# Shaping a minibinder for a Niveibacterium surface protein

An arginine stands on the loop between two strands of the target, an RT0821/Lpp0805 family surface protein from Niveibacterium. It marks the site approached by an 80-residue minibinder. Nobody has measured binding here: every structure and outcome is a computed prediction.

Target sequence: MQVRRFTYMCALGLVLGAQQAAAFNIQFASEVPSAHFSEADRATHEQMLRTLLATAPDGKRMSWDNPGTRSGGAAVARRTTAQQGKRCRDVQIKTYFRALKADNTMRACQGEDGNWTLAN

Starting binder: DEFDEDLSLFDDGDVGGPYPSSFVIRLPAGPTLRYEVYTTDNKDDRELALTFIREMSKTNPTFRKSVAKNPDLVKKLESQ

Folding the sequences together gives this model.
């Protein structure tokens, strides 16, 4: 009954989840400070990244800082180009949580839905 | 939505938090990924840093080599 539909949905979720998990993991799983962010700080960080990728010119930096949780992030986009009909950008992301900082650079491309995913 | 202006996380002198740190150890973890760990008088922060170093070293060979090149890091974190 519900178990059959749940199993079917889990199988579909695994296929879609693998693609989304790869894109999601690259953005968050590789940067330990962000794994410690509160729900509110994570939402702030994600909003900063969405705004940066969608609207910021190359070289313009954006950041947020929450001294109360000792958390923060900053990013800058560079090398915006068209690749296979998609807009793609290099993004350098710095995060901190307490005594830990991370600095990573990745390339992201915008899909037709406006969402950004990591490029190979 | 008022994420304006470059901020301090991109400067070497900026710790991005309320830390008066003794020093910063930079630890490459990949071609484009690096971590920084601060020494500190705060016991909980030292334990966070030690746990991070231990767990990351289990799965990341580049990071493990970086830690091995900084033998004083672990000693300083443990001896505080």
């Amino acid at each position: 009954m519900q178990v059959r539909r749940f199993t079917y949905m889990c199988a579909l979720g695994l296929v879609l989840g693998a693609q989304q998990a790869a894109a999601f993991n690259i953005q968050f799983a590789s940067e330990v400070p962000s794994a410690h962010f509160s729900e509110a700080d994570r939402a702030t960080h994600e909003q900063m990244l969405r705004t940066l990728l969608a609207t910021a010119p190359d070289g313009k930096r954006m950041s947020w800082d929450n001294p109360g949780t000792r958390s923060g992030g900053a990013a800058v986009a560079r090398r915006t180009t068209a690749q296979q009909g998609k807009r793609c950008r290099d993004v350098q992301i710095k995060t901190y949580f307490r005594a830990l900082k991370a600095d990573n650079t990745m390339r992201a491309c915008q899909g037709e839905d406006g969402n950004w995913t990591l490029a190979n | 939505d008022e994420f304006d202006e470059d901020l301090s996380l991109f400067d070497d002198g900026d710790v991005g938090g309320p830390y008066p740190s003794s020093f910063v150890i930079r630890l490459p973890a990949g071609p484009t990924l690096r971590y920084e760990v601060y020494t500190t008088d705060n016991k909980d922060d030292r334990e966070l840093a030690l746990t991070f170093i231990r767990e990351m070293s289990k799965t990341n060979p580049t990071f493990r080599k970086s830690v091995a090149k900084n033998p004083d890091l672990v000693k300083k974190l443990e001896s505080q």

Each trial makes three swaps in the working design, the best binder so far, so no swap is tested alone. Residues belong to the binder unless marked as the target's.

## Trial 1

On the binder's second strand, L33 touches target N104, Y35 rests against target V32, P33 and A102, and E36 pairs backbones with target K101. What does L33F/Y35N/E36K do?

The variant ranks far lower than the starting design. No reliable pose emerges, so its contacts are unknown. Trading the Y35 ring for a small polar group may leave a hydrophobic patch uncovered.

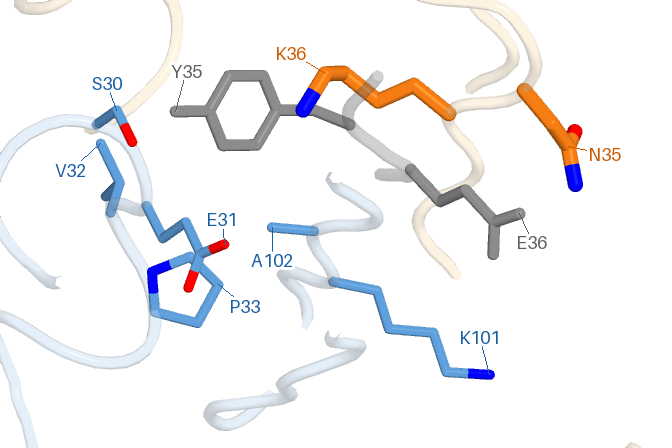
Y35N and E36K near target V32, P33, K101 and A102, with old side chains gray, new ones orange and target residues blue. Here and below, any dashes link polar atoms that lie close in one sampled model; the discussion ignores those that don't recur across predictions.

## Trial 2

Loop residue D6 has no steady partner, G17 grazes target Y96, and L48, on the first helix, nestles against target F97, R98 and L100. How does D6E/G17H/L48K fare?

It is strongly disfavored by the calculation. The binder cannot be placed with confidence, plausibly because lysine brings a charge to a largely nonpolar contact.

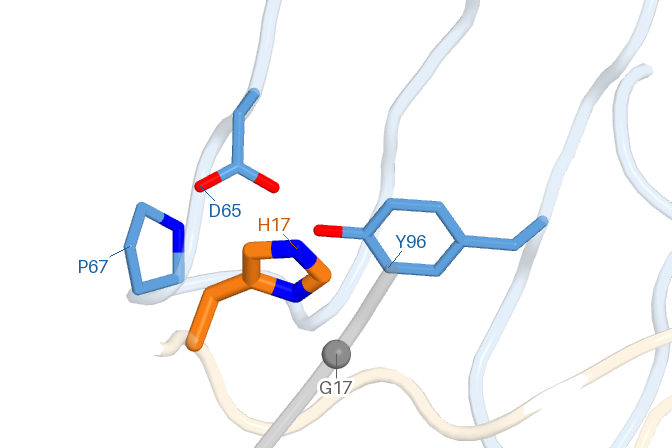
G17H beside target D65, P67 and Y96.

## Trial 3

L9 touches target Y96 and hydrogen-bonds through its backbone to target K94. Y35 covers target V32, P33 and A102, while helix residue F52 meets target V32 and L100. What follows from L9F/Y35W/F52L?

Predicted affinity decreases sharply, and the pose is uncertain. All three new side chains can make hydrophobic contacts, which suggests that size and shape matter too.

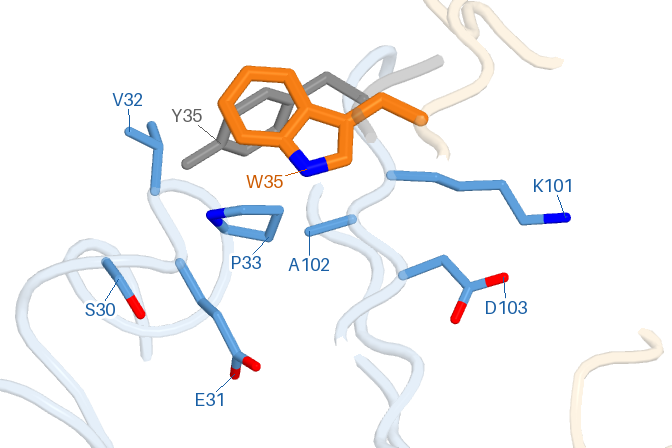
Y35W among target V32, P33 and A102.

## Trial 4

L7 touches target S63, D45 forms salt bridges with target R70 and R98, and L48 lies against target F97, R98 and L100. Where does L7S/D45Q/L48I rank?

It ranks much worse, with no dependable pose. Neutral glutamine cannot offset the arginines' charge, and isoleucine, branched closer to the backbone, may fit the helix contact poorly.

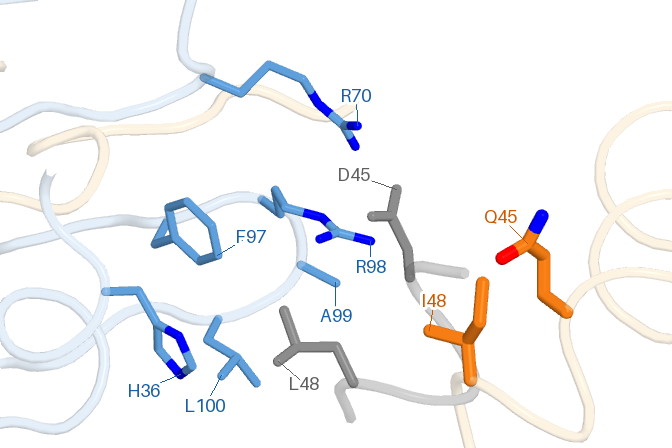
L48I and D45Q near target R70, F97, R98 and L100.

## Trial 5

In the binder's long opening loop, E5 brushes target R61, M62 and S63, F10 lies on target A74 and K94, and D11 has no regular partner. What comes of E5K/F10E/D11N?

The ranking hardly moves, and the starting design stays. None of the new residues holds a contact, but the binder shifts: F3 reaches target A74 and K94, and L7 also meets that lysine. These hydrophobic neighbors may stand in for F10.

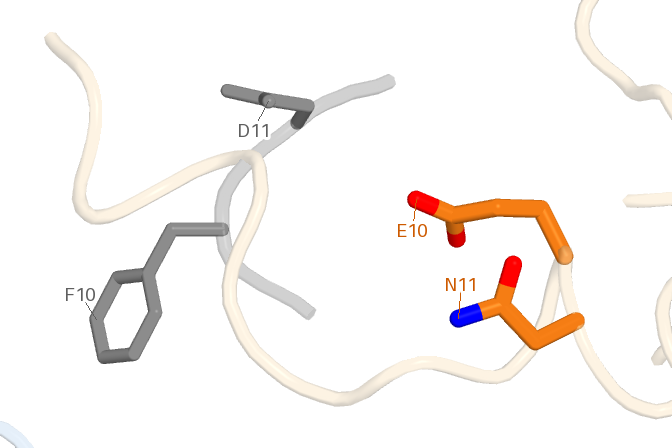
F10E and D11N, with no target residue close enough to draw.

## Trial 6

D1 has no lasting contact, V15 skims target Y96 and K101, and the backbone of helix residue D44 hydrogen-bonds to target R98. How does D1L/V15I/D44E compare?

Predicted affinity is about level, so the swaps are dropped. In a shifted pose, L1 grazes target D90 and R107, I15 rests on target A74 and K94, and salt bridges join E44 to target R98 and D14 to target R61. These added contacts leave the flat result unexplained.

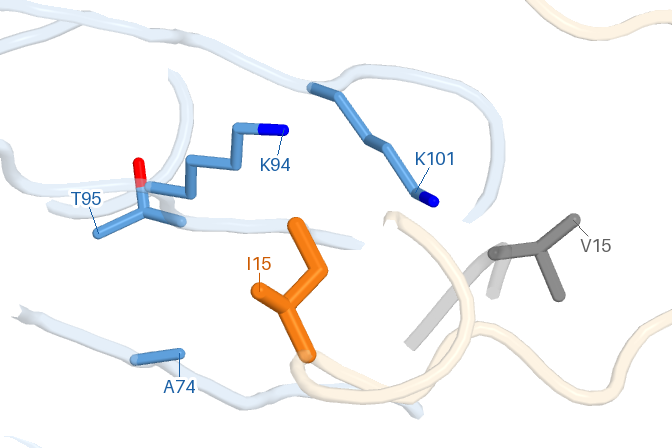
V15I beside target A74, K94, T95 and K101.

## Trial 7

D1 is unengaged, L33 touches target N104, and R34 holds target D103 by both a backbone hydrogen bond and a salt bridge. What is the effect of D1M/L33G/R34H?

The set is predicted to diminish binding greatly. M1 finds target T44, but G33 only brushes target D103 and N104, and H34 keeps the backbone bond without the salt bridge. T32 also loses its backbone pairing with target T105, so flexible glycine may be fraying this end of the strand.

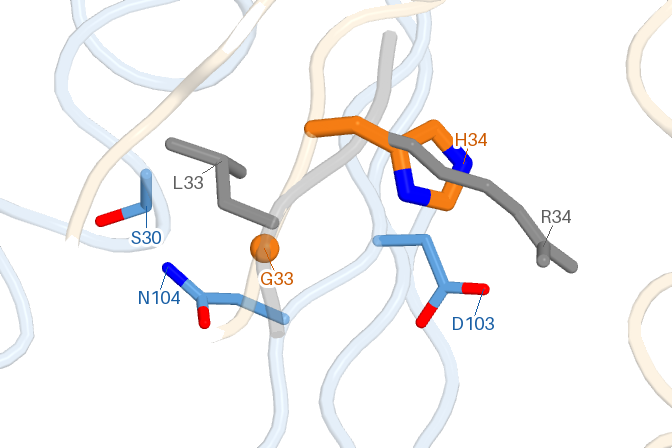
R34H and L33G near target S30, D103 and N104.

## Trial 8

E5 lightly contacts target R61, M62 and S63, L33 leans on target N104, and helix residue M56 just reaches target V32. What happens with E5H/L33V/M56K?

The variant ranks lower. H5 has no steady partner, V33 still meets target N104, and K56 gains a salt bridge to target E31. However, the pose shifts, costing T32 its hydrogen bond to target N104 and Y35 its contact with target V32. Those losses may outweigh the new charge pair.

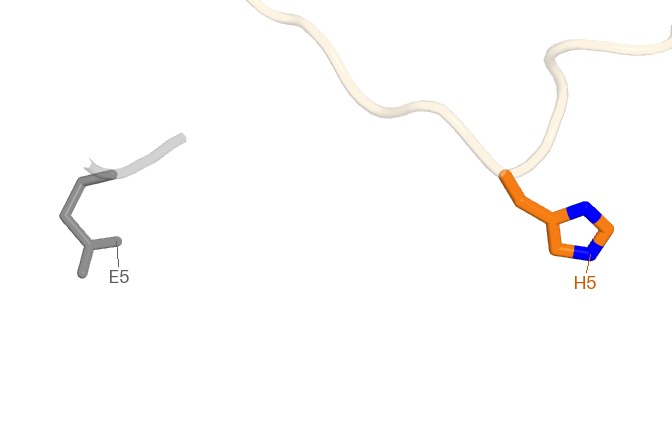
E5H, with no target residue within drawing distance.

## Trial 9

D6 lacks a stable contact, E36 pairs with target K101, and D45 bridges target R70 and R98 while touching target A99. How is D6R/E36I/D45F judged?

The calculation heavily disfavors it and settles on no clear pose. As in trial 4, removing the acid beside two arginines is a likely contributor.

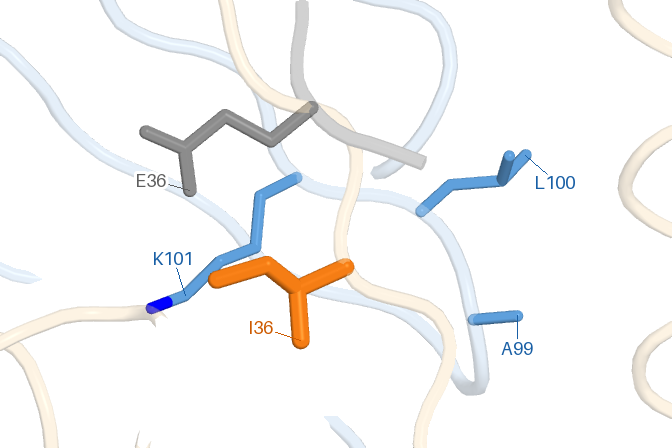
E36I next to target A99, L100 and K101.

## Trial 10

Among the loop residues, F10 contacts target A74 and K94, G17 skims target Y96, and Y19 lies against target R70 and R98. Where does F10K/G17I/Y19Q land?

It ranks about the same, leaving the starting design in place. The binder shifts, with K10 against target D65 and Y96 and F3 against target Q92, while I17 and Q19 hold no contacts. The loop again seems able to rearrange at little cost.

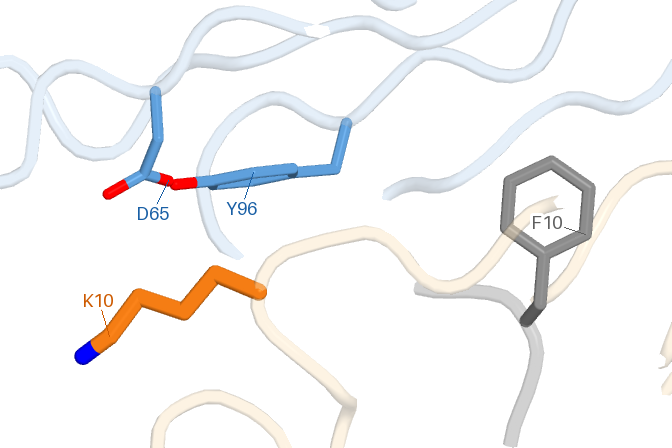
F10K beside target D65 and Y96.

## Trial 11

V15 grazes target Y96 and K101, T32 hydrogen-bonds to target N104 and T105, and helix residue A49 just reaches target L100. What does V15F/T32K/A49N bring?

Predicted affinity increases, and this becomes the working design. In a shifted pose, F15 spreads over target G72, G73, A74, K94, T95 and Y96, and its backbone bonds to target K101. N49 hydrogen-bonds to the backbone of target A99. K32 keeps the backbone pairing with target T105 but loses threonine's other hydrogen bonds, and Y19 leaves target R70.

The target's small glycines and alanine probably leave room for a broad ring, though the new bond from N49 may also contribute.

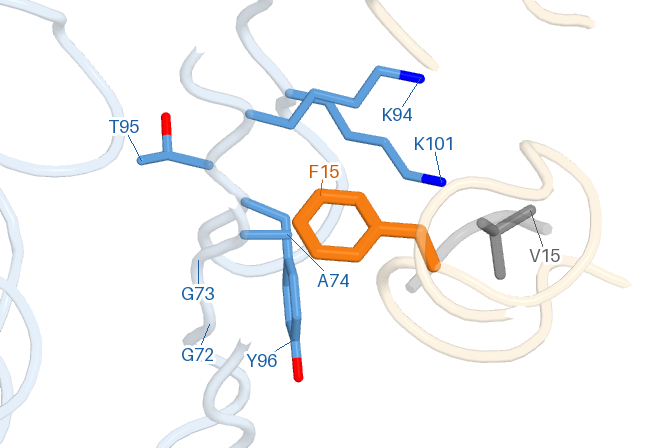
V15F with target G72, G73, A74, K94, T95 and Y96.

## Trial 12

In the new working design, L7 brushes target R61, E36 pairs backbones with target K101, and F52 covers target V32 and L100. How does L7M/E36F/F52L perform?

It ranks worse. M7 holds no contact, F36 adds packing against target K101, and L52 keeps both partners. D14 gains a salt bridge to target R61, while F15 loses its backbone bond to target K101. That loss, or thinner coverage by the smaller leucine, could explain the drop.

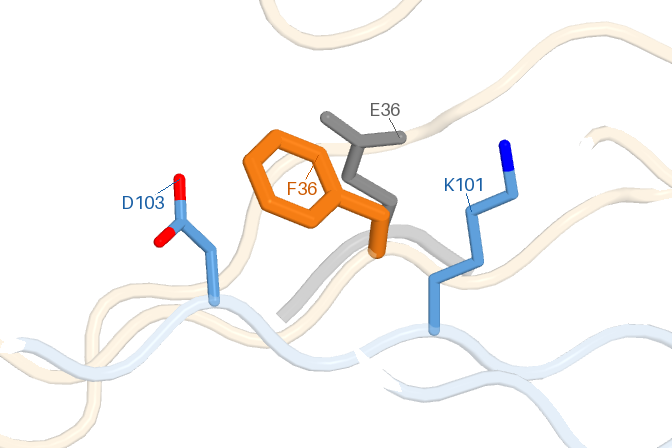
E36F beside target K101 and D103.

## Trial 13

Neither loop residue D14 nor strand residue T39 now has a steady partner, and E36 pairs backbones with target K101. What results from D14E/E36Y/T39I?

The swaps are predicted to boost binding, and all three join the working design. E14 and I39 remain unengaged. Y36 keeps the backbone bond and lies against target K101, while R34 loses its salt bridge to target D103.

A ring can suit lysine's long, positively tipped side chain. Yet F36 makes the same kind of contact in the lower-ranked trial 12, so this packing alone does not explain the gain.

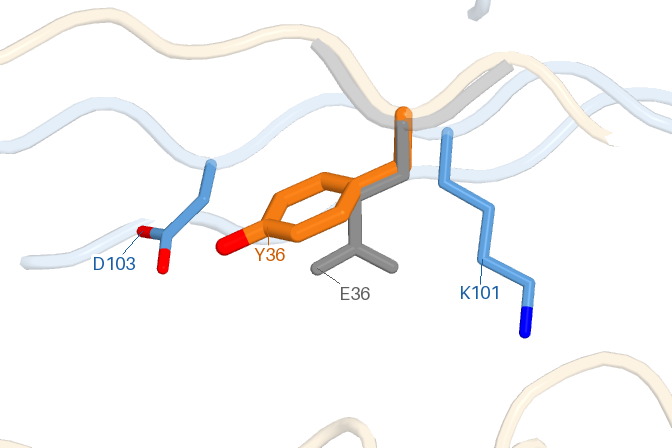
E36Y beside target K101 and D103.

## Trial 14

F10 now touches target K94, K101 and A102, D45 bridges target R70 and R98, and F52 sits on target V32 and L100. What does F10N/D45V/F52E do?

Predicted affinity decreases steeply, and no trustworthy pose remains. The chemistry looks reversed, with a nonpolar group facing the arginines and an acid facing the hydrophobic patch. F10N is a weaker suspect, given the polar replacements tolerated there earlier.

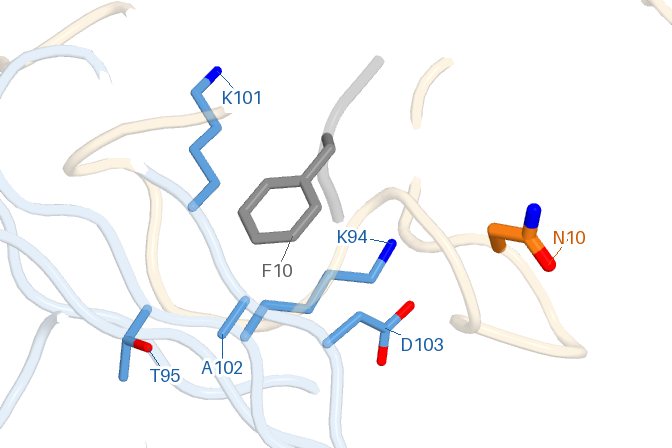
F10N near target K94, K101 and A102.

## Trial 15

Y35 contacts target V32 and A102, D45 pairs with target R70 and R98, and N49 bonds to the backbone of target A99. How does Y35H/D45W/N49V rank?

It ranks far lower, with its placement unresolved. A smaller and more polar ring, a missing charge and the loss of a side-chain hydrogen bond could each play a part.

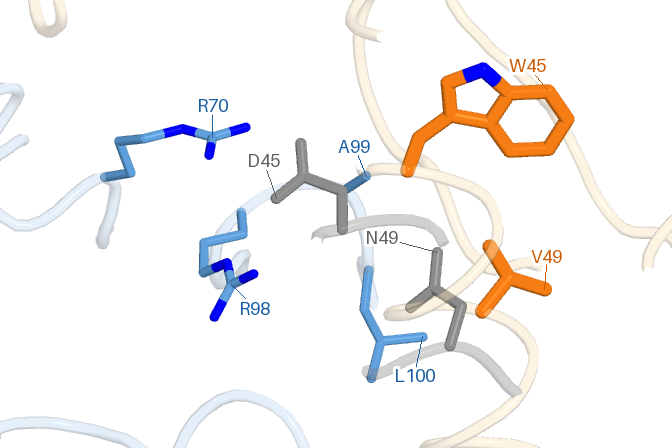
D45W and N49V near target R70, R98, A99 and L100.

## Trial 16

K32 pairs backbones with target T105, N49 bonds to target A99, and helix residue T51 has no consistent contact. What follows from K32T/N49S/T51D?

This variant is strongly disfavored by the calculation and has no convincing pose. Serine may be too short to reach target A99, but the starting design docks with T32 and without that bond. The new charge at 51 may therefore matter, though the cause stays open.

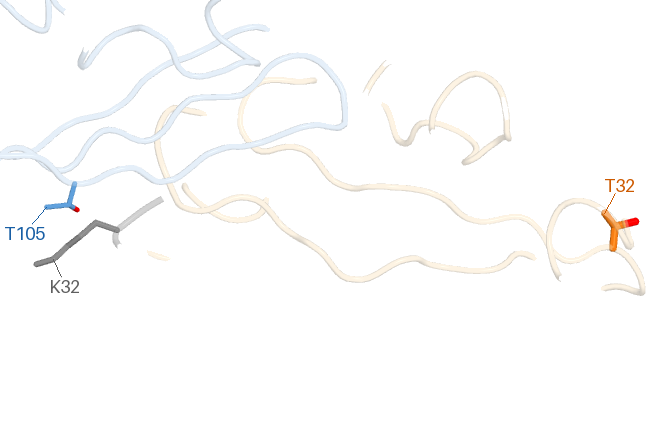
K32T next to target T105.

## Trial 17

F3 now rests on target T105 and L7 on target R78, while Y38 pairs backbones with target A99 and lies against target A99 and K101. What comes of F3S/L7F/Y38M?

Predicted affinity is essentially unchanged, so the working design stands. The S3 backbone bonds to target R78, and F7 settles among target R61, A74, A75, V76, Q92 and K94. M38 keeps target A99 but loses target K101. F15 gains packing on that lysine while leaving target G72, G73 and A74, suggesting that F7 and F15 compete for overlapping surface.

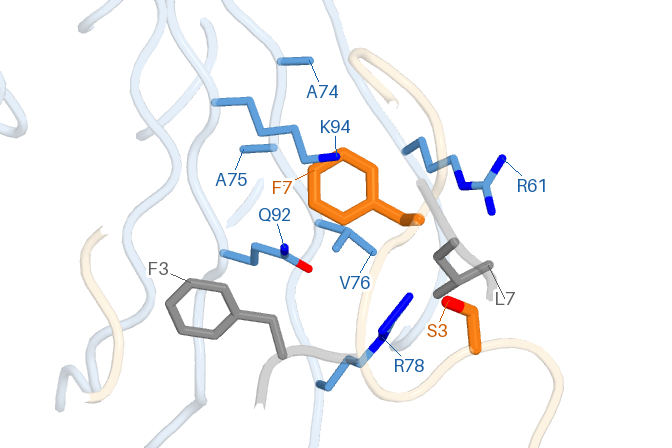
L7F and F3S with target R61, A74, V76, R78, Q92 and K94.

## What this target wants

The best design comes from trial 13. It carries D14E/V15F/T32K/E36Y/T39I/A49N, ranks far higher than the start and has a confidently predicted interface.

Final binder: DEFDEDLSLFDDGEFGGPYPSSFVIRLPAGPKLRYYVYITDNKDDRELNLTFIREMSKTNPTFRKSVAKNPDLVKKLESQ

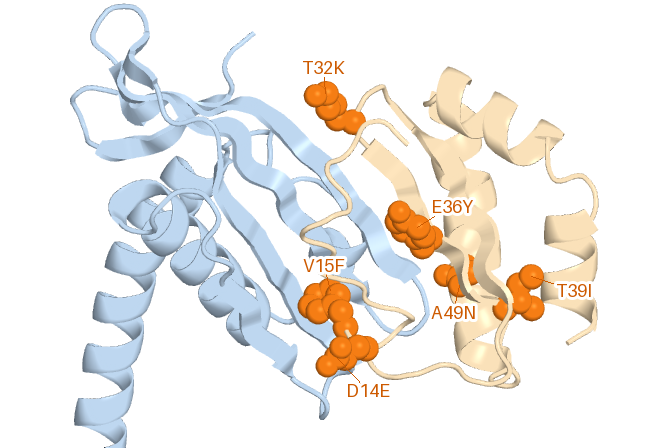
The whole final complex, with the target pale blue, the binder pale orange and side chains that differ from the start as orange spheres.

The predictions favor a binder whose backbone at 32, 34, 36 and 38 pairs with target T105, D103, K101 and A99. Along that stretch, L33 meets target N104 and the Y35 ring covers target V32 and A102. The helix supplies an acid, D45, for target R70 and R98, and the hydrophobic L48 and F52 for target V32, F97 and L100.

The favored combinations add a ring at 15 over target G72 to A74, a hydrogen-bond donor at 49 for the backbone of target A99, and tyrosine at 36 beside target K101, although none earns the credit alone.

The calculations argue against removing the charge at 45, putting charges at 48 or 52, or reshaping 33, 35, 48 and 52: every variant altered at these positions ranks lower, always alongside other swaps. The opening loop appears more forgiving, but a contact gained there can displace another.